# Side-chain changes in a minibinder against FliT

The target is flagellar protein FliT from Pseudoalteromonas luteoviolacea.

Target sequence: MSASLSNVEDNLTRLESLCKAGELDDAETLMVNVDIGVKQFFSDCNGEVSESQLSLLNQFNERLSQLNQYLTKQKVKVSQQLITQQGNKKKINAYKSV

Starting binder sequence: MSEKTKRIIAILLGILSIVIPIIIKKIKSSGGDSKDKIKFLREEFKEIKERVEAIKENLDDPIDKEIYAFIFNIIPLFYNIAELRLIKEEEE

Computed backbone of the complex, before any changes:
């Protein structure tokens, strides 16, 4: 595995860990490194992507898809809890004025 | 790798180069309500997604499709992280 591809894998693993641990500030900072690593990987390929590199990209796509699904569920869960709490507070106040 | 594939990679990496600074700048800005920042990110993601998905319509090579999928999966990841961070700020 090339050094640039190993860097992409390491960054994705760290990103997965940070997201699942709720360390979103650190995950946000890591986004810059993920961008750099992805660009470096494709620059090193110089338009030539090997079969082994394609296999690793496919594995990364599966991991990314699962992480996106996880984060989407977390967004919905936290948003719904906040909306429900705010809505209940507004309903109570409106109820008193009617 | 074909010249078409190189062009596709360049376009997608160019989009990624635009997205990340915008997300970081919006999150870090001292102005604005978190709800407004979330609305901005959602609107921007919708526009970016439409542009990136239009590239998918022109892909016919399995290699191009895998490269597209990789970059396409990274873009929403950054938006999801940024949105979740902003949503959690509303708890506090």
């Amino acid at each position: 595995m090339s050094a640039s591809l190993s860097n992409v894998e390491d960054n994705l693993t760290r990103l997965e860990s940070l997201c699942k641990a709720g360390e979103l500030d650190d995950a946000e900072t890591l986004m810059v490194n993920v961008d750099i690593g992805v660009k470096q990987f494709f620059s090193d390929c110089n338009g030539e992507v090997s079969e082994s590199q394609l296999s690793l990209l496919n594995q990364f796509n599966e991991r990314l898809s699962q992480l996106n699904q996880y984060l989407t569920k977390q967004k919905v869960k936290v948003s719904q809890q906040l909306i429900t709490q705010q809505g209940n507070k507004k309903k109570i106040n409106a109820y008193k004025s009617v | 790798m074909s010249e078409k594939t190189k062009r596709i990679i360049a376009i997608l990496l160019g989009i990624l180069s635009i997205v990340i600074p915008i997300i970081i700048k919006k999150i870090k800005s001292s102005g604005g309500d978190s709800k407004d920042k979330i609305k901005f990110l959602r609107e921007e993601f919708k526009e970016i997604k439409e542009r990136v998905e239009a590239i998918k319509e022109n892909l016919d090579d399995p290699i191009d499709k895998e490269i597209y999928a990789f970059i396409f999966n990274i873009i929403p990841l950054f938006y999801n992280i940024a949105e979740l961070r902003l949503i959690k700020e509303e708890e506090e």

None of these binders has been made or assayed; all structures and binding effects are computed predictions.

## 1. Asn73→Asp/Leu77→Lys

In the starting binder, which is the initial reference, Asn73 contacts target Leu64 and Asn68, while Leu77 rests against target Leu15, Leu67 and Asn68. When both changes are introduced, predicted binding is greatly weakened. No reliable bound arrangement emerges, plausibly because the new charges face a largely nonpolar surface.

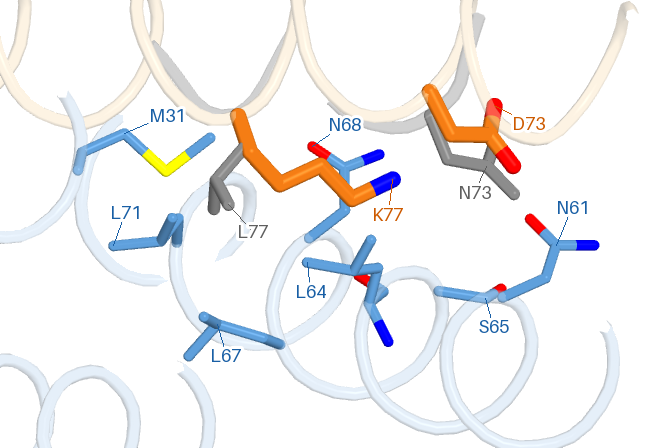
Leu77→Lys and Asn73→Asp, with old side chains in gray, new ones in orange, and target residues including Leu64, Leu67 and Asn68 in blue. These views use one predicted model apiece and draw its polar contacts as dashes; a bond that most other predictions lack is treated as absent in the text.

## 2. Phe70→Asn/Glu83→Arg

Binder Phe70 sits among target Val38, Phe42, Leu57, Phe60 and Leu64, and Glu83 forms a salt bridge with target Lys75. This candidate looks like a large step backward in predicted binding. It cannot be placed with confidence. Asparagine probably underfills the hydrophobic pocket, and arginine may repel the lysine.

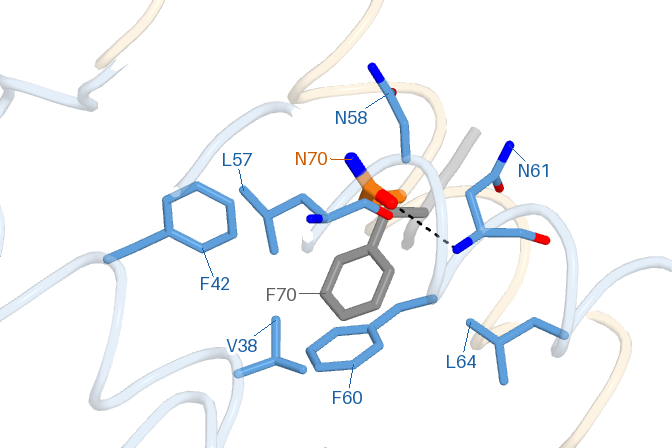
Phe70→Asn among target Val38, Phe42, Phe60 and Leu64.

## 3. Phe70→Tyr/Leu77→Phe

These changes enlarge the binder residues facing target Phe42 and Leu15, respectively. Compared with the reference, the candidate shows a loss of predicted affinity. Tyr70 hydrogen-bonds to target Asp35 but gives up target Leu57 and Leu64, while Phe77 gains nonpolar neighbors. Binder Ser17 loses its hydrogen bond to target Lys39, suggesting that the added bulk disturbs the fit.

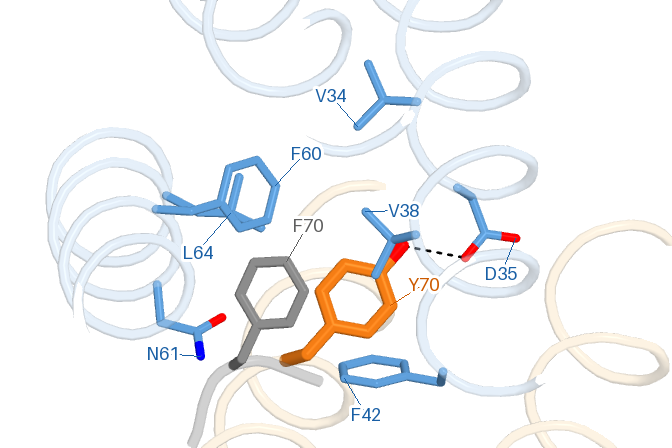
Phe70→Tyr with target Asp35, Val38, Phe42 and Phe60.

## 4. Ile20→Leu/Leu77→Arg

Ile20, on binder helix 1, touches target Asp35; Leu77, on helix 3, meets target Leu15 and Leu67. Introducing the pair produces a steep decline in predicted binding. The complex is too uncertain to interpret, but as in candidate 1, a charge among the target's leucines is a likely cause.

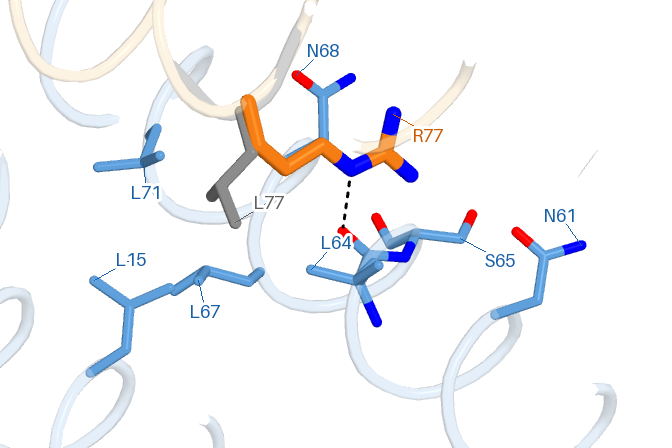
Leu77→Arg near target Leu15, Leu64, Leu67 and Leu71.

## 5. Pro76→Asn/Ile87→Lys

Binder Pro76 lies against target Asn68, and Ile87 against target Lys75 and Val78. The changes seem to help predicted binding, and this candidate becomes the reference. Asn76 only grazes target Asn68, while Lys87 hydrogen-bonds to target Ser79 and binder Asn73 to target Asn61. Removing a proline may regularize helix 3, although neither change is tested alone.

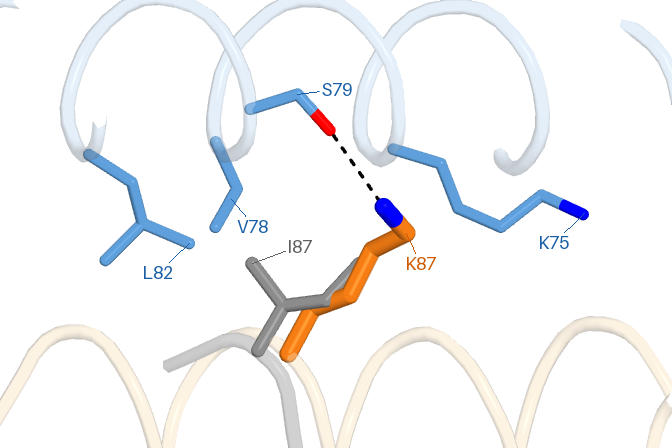
Ile87→Lys with target Lys75, Val78, Ser79 and Leu82.

## 6. Glu83→Trp/Glu90→Asp

Binder Glu83 pairs with target Lys75, and Glu90 touches target Leu82. The candidate's affinity is estimated to be close to that of the reference, which is retained. Trp83 lies against target Lys75 and Val78, while Asp90 makes no lasting contact. New nonpolar contact may offset the lost salt bridge.

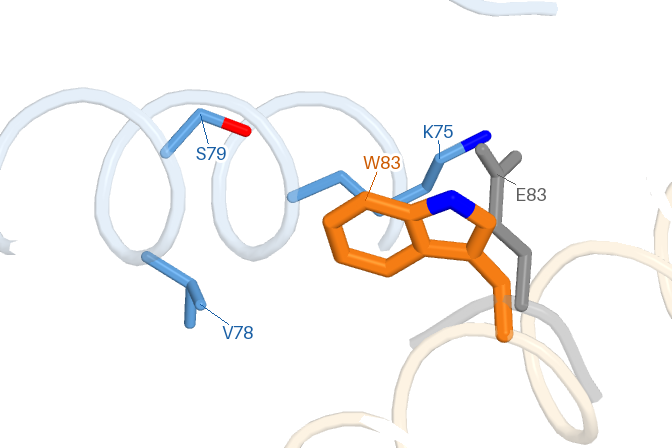
Glu83→Trp beside target Lys75, Val78 and Ser79.

## 7. Ile71→Lys/Leu84→Phe

Binder Ile71 contacts target Phe42, and Leu84 fits between target Leu24, Gln74 and Lys75. When these changes enter the reference, modelled binding is much weaker. Lys71 still meets target Phe42 and Phe84 adds target Leu71 and Val78, but binder Leu13 and Lys88 each lose a nonpolar neighbor. A partly buried charge or crowding by the ring could be responsible.

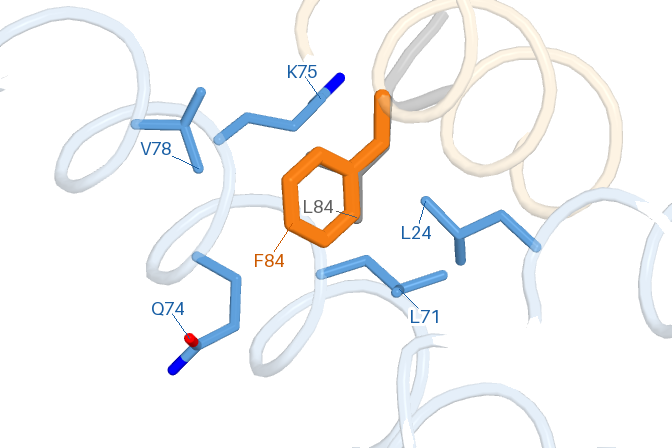
Leu84→Phe among target Leu24, Leu71, Gln74, Lys75 and Val78.

## 8. Leu84→Gln/Arg85→Tyr

Both original binder residues touch target Leu24, and Arg85 also forms salt bridges with target Asp25 and Glu28. In the prediction, this candidate looks like a step backward. Gln84 only skims the target, and Tyr85 keeps target Leu24 without the salt bridges. Lost hydrophobic contact and lost charge pairing may both contribute.

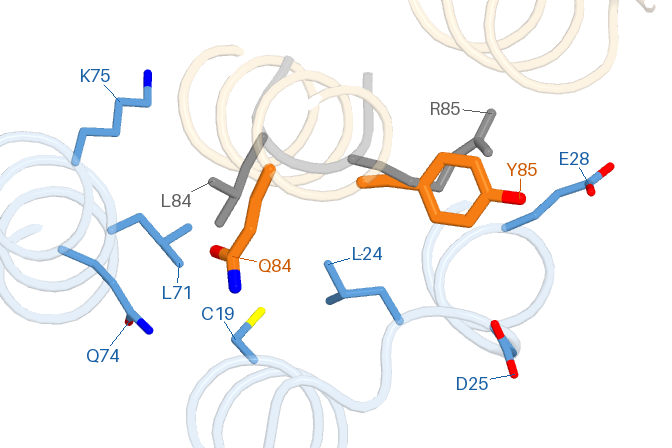
Leu84→Gln and Arg85→Tyr with target Leu24, Asp25, Glu28 and Leu71.

## 9. Asn73→Ser/Glu91→Ala

Binder Asn73 hydrogen-bonds to target Asn61, and Glu91 touches target Leu82. Relative to the reference, the candidate shows essentially no change in predicted affinity and is not kept. Ser73 loses that bond but retains a backbone hydrogen bond to target Asn68, and Ala91 still reaches target Leu82. Short side chains apparently suffice here.

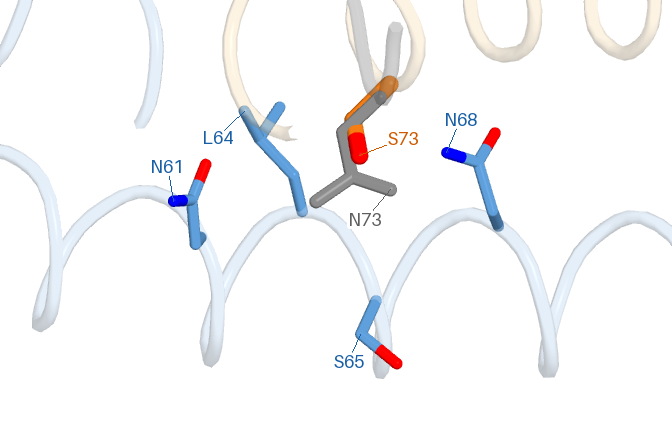
Asn73→Ser near target Asn61, Leu64, Ser65 and Asn68.

## 10. Tyr79→Trp/Leu84→Gln

Binder Tyr79 only brushes target Lys75, whereas Leu84 contacts target Leu24, Gln74 and Lys75. Making both changes brings a decline in computed binding. Trp79 has no stable partner, and Gln84 hydrogen-bonds to the backbone of target Leu71 but leaves target Leu24. Together with candidate 8, this suggests that glutamine poorly replaces leucine's nonpolar surface.

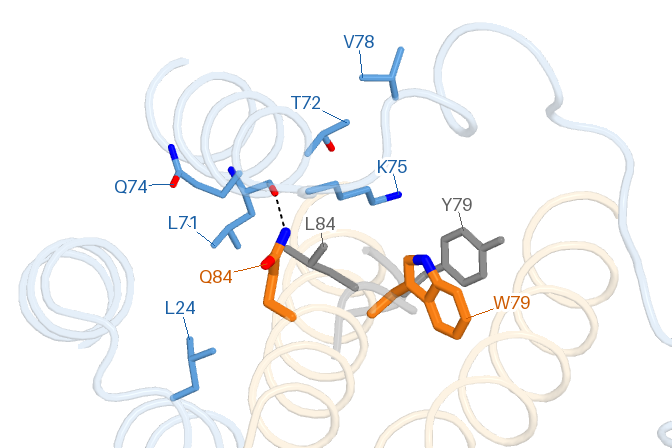
Leu84→Gln and Tyr79→Trp with target Leu24, Leu71, Gln74 and Lys75.

## 11. Ile20→Val/Ile74→Ala

In the reference, binder Ile20 has no persistent target contact, while Ile74 rests against target Val38 and Leu64. The changes seem to hurt predicted binding. Val20 remains disengaged, Ala74 scarcely reaches the target, and binder Asn73 loses its bond to target Asn61. A cavity at position 74 is the likeliest explanation.

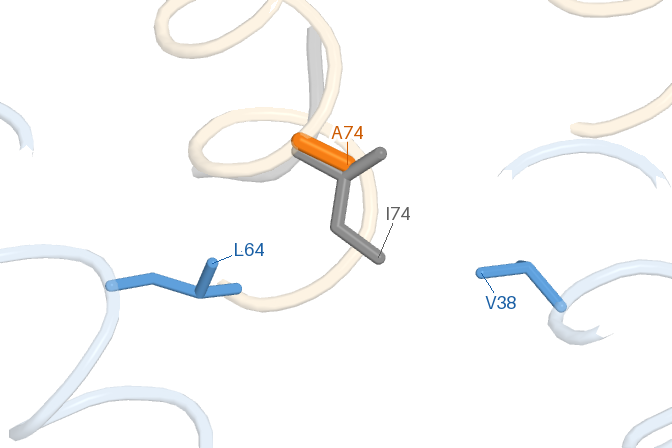
Ile74→Ala with target Val38 and Leu64.

## 12. Phe78→Val/Glu90→Ile

Binder Phe78 contacts target Met31 and Asp35, and Glu90 contacts target Leu82. Estimated affinity stays close to that of the reference, so neither change is adopted. Val78 keeps target Met31 and Ile90 keeps target Leu82, suggesting that neither the ring nor the charge is essential.

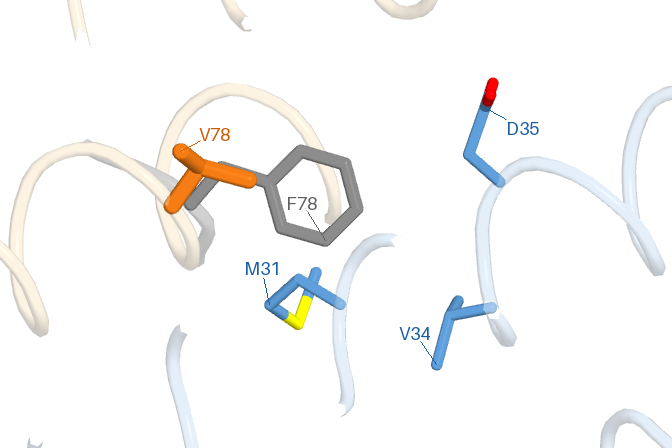
Phe78→Val beside target Met31, Val34 and Asp35.

## 13. Glu83→Ile/Lys88→Glu

Binder Glu83 pairs with target Lys75, while Lys88 lies along target Leu24 and Val78. When both are replaced, predicted binding is essentially unchanged, and the reference stands. Ile83 still touches target Lys75, and Glu88 makes only marginal contact. As in candidate 6, the salt bridge appears dispensable, perhaps because water competes for such charges.

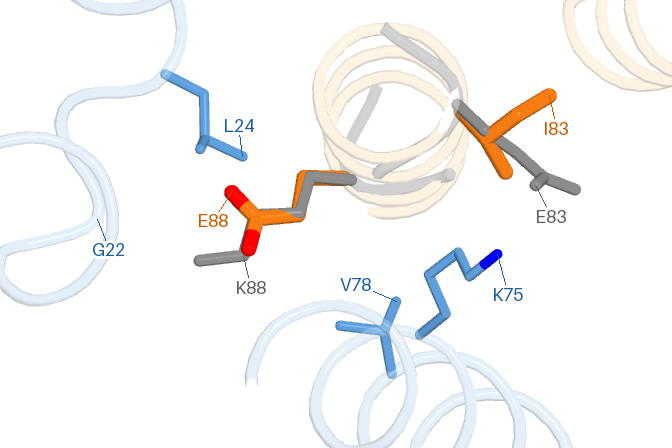
Lys88→Glu and Glu83→Ile with target Gly22, Leu24, Lys75 and Val78.

## 14. Ile81→Val/Arg85→Ala

Binder Ile81 touches target Leu15, Cys19, Ala27, Glu28 and Met31, and Arg85 pairs with target Asp25 and Glu28. The candidate looks neutral for predicted binding and is not carried forward. Val81 retains only target Met31, and Ala85 only target Leu24. The contacts do not explain why these losses cost so little.

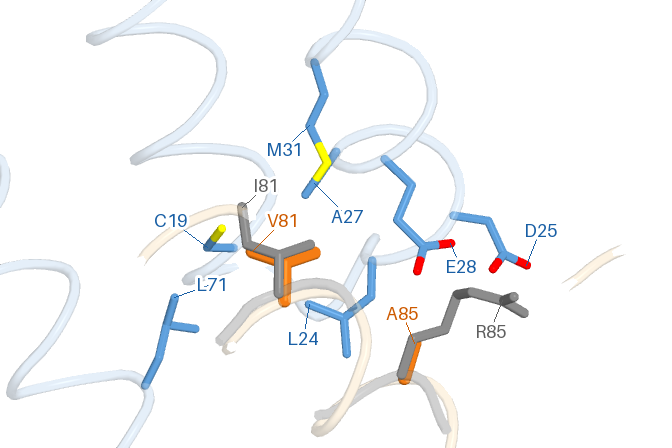
Ile81→Val and Arg85→Ala with target Cys19, Leu24, Asp25, Glu28 and Met31.

## 15. Leu77→Gln/Arg85→Leu

Binder Leu77 faces target Leu15 and Leu67, and Arg85 faces target Leu24, Asp25 and Glu28. Against the reference, this candidate shows a loss of predicted affinity. Gln77 keeps both leucine neighbors, while Leu85 forfeits the salt bridges. Since candidate 14 tolerates losing those bridges, a polar amide among leucines is the more probable cause.

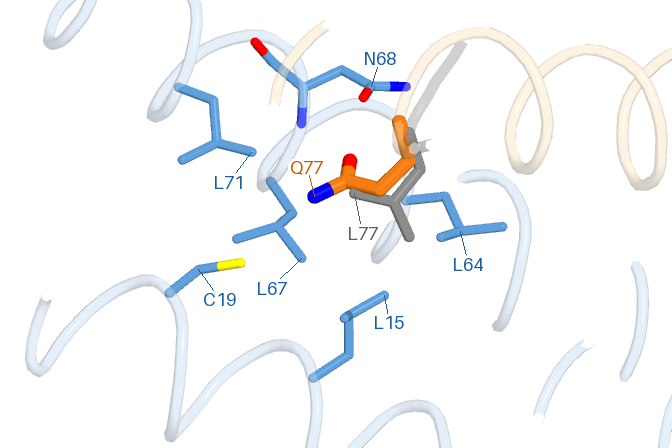
Leu77→Gln among target Leu15, Leu64, Leu67 and Asn68.

## 16. Ile74→Leu/Glu91→Ala

Binder Ile74 contacts target Val38 and Leu64, and Glu91 contacts target Leu82. Introducing the pair yields an improvement in predicted binding, making this the new reference. Both positions keep their partners, while binder Lys28 gains a salt bridge and a hydrogen bond with target Asp25. Glu91→Ala also occurs in the neutral candidate 9, which suggests, without proving, that leucine's shape fits better at position 74.

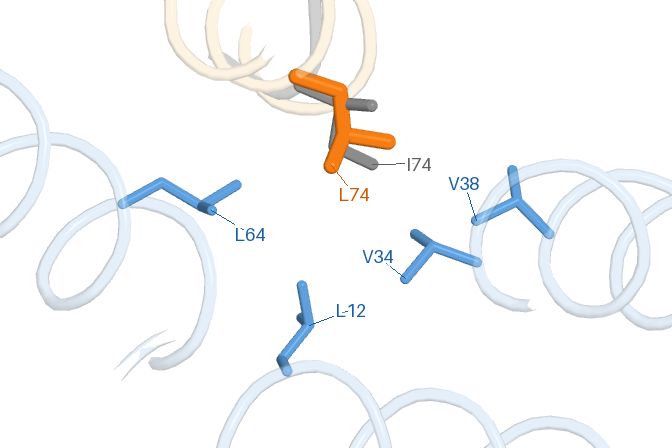
Ile74→Leu with target Leu12, Val34, Val38 and Leu64.

## 17. Ile63→Val/Ala69→Gly

Binder Ile63 and Ala69 make glancing contact with target Leu54 and Asn61, respectively. The changes seem to do nothing for predicted binding, and the reference is retained. Val63 settles against target Leu54 and Gly69 remains marginal, consistent with both positions contributing little.

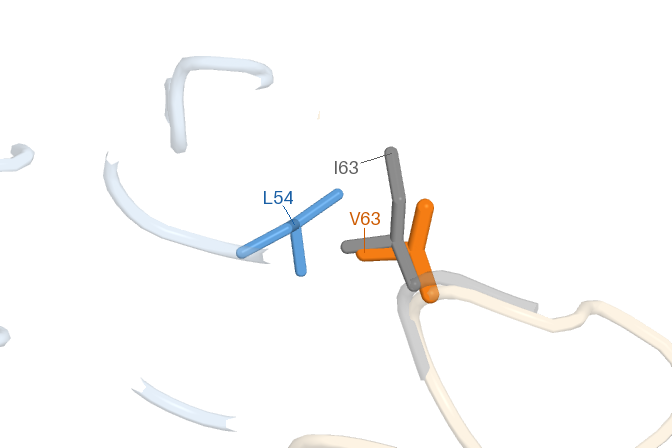
Ile63→Val beside target Leu54.

## 18. Leu16→Asp/Asn76→Gln

Binder Leu16 lies against target Asp35, and Asn76 just reaches target Asn68. This candidate's affinity is estimated to be lower than that of the reference. Gln76 makes fuller contact with target Asn68, and Asp16 forms a salt bridge with target Lys39 but sits close to target Asp35. Repulsion between the aspartates may outweigh the new contacts.

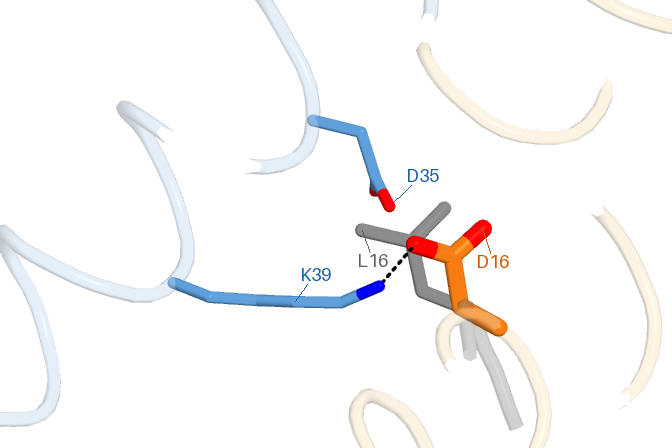
Leu16→Asp with target Asp35 and Lys39.

## The final design and what the predictions favor

Candidate 16 is the best design overall. It carries Ile74→Leu/Pro76→Asn/Ile87→Lys/Glu91→Ala and is predicted to bind far better than the starting binder, with a confidently modelled interface.

Final binder sequence: MSEKTKRIIAILLGILSIVIPIIIKKIKSSGGDSKDKIKFLREEFKEIKERVEAIKENLDDPIDKEIYAFIFNLINLFYNIAELRLKKEEAE

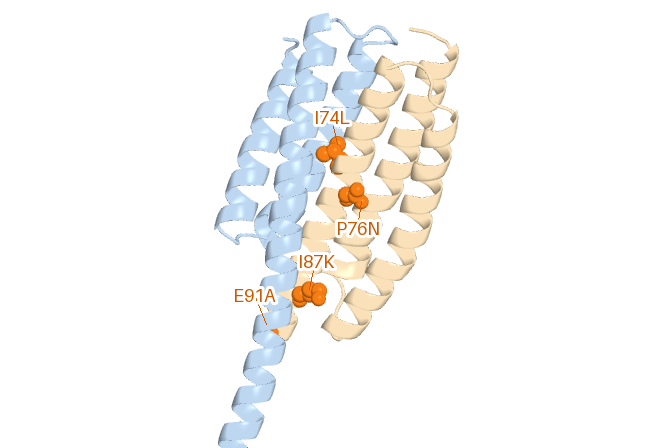
The final complex, with the target in pale blue, the binder in pale orange and side chains that differ from the start as orange spheres.

The predictions favor a hydrophobic stripe along binder helix 3: phenylalanine at 70 for the pocket around target Phe42, and leucines at 74, 77 and 84 facing target Val38, Leu15 and Leu24, respectively. Asparagine in place of proline at binder position 76 is favored together with lysine at 87, which reaches target Ser79. Helix 1 adds nonpolar contact and links binder Ser17 and Lys28 to target Lys39 and Asp25. Binder positions 73, 78, 81 and 85 accept smaller residues, and 83, 88, 90 and 91 need not keep their original side chains.

The predictions disfavor polar or charged replacements in the stripe, alanine at binder position 74, lysine at 71, and an acid at 16 beside target Asp35. Candidates with larger aromatic residues at 70, 77 or 84 also fare worse despite new contacts. Because every change is paired with another, these preferences remain inferences, but they point to well-fitted nonpolar side chains as more important than salt bridges on this target.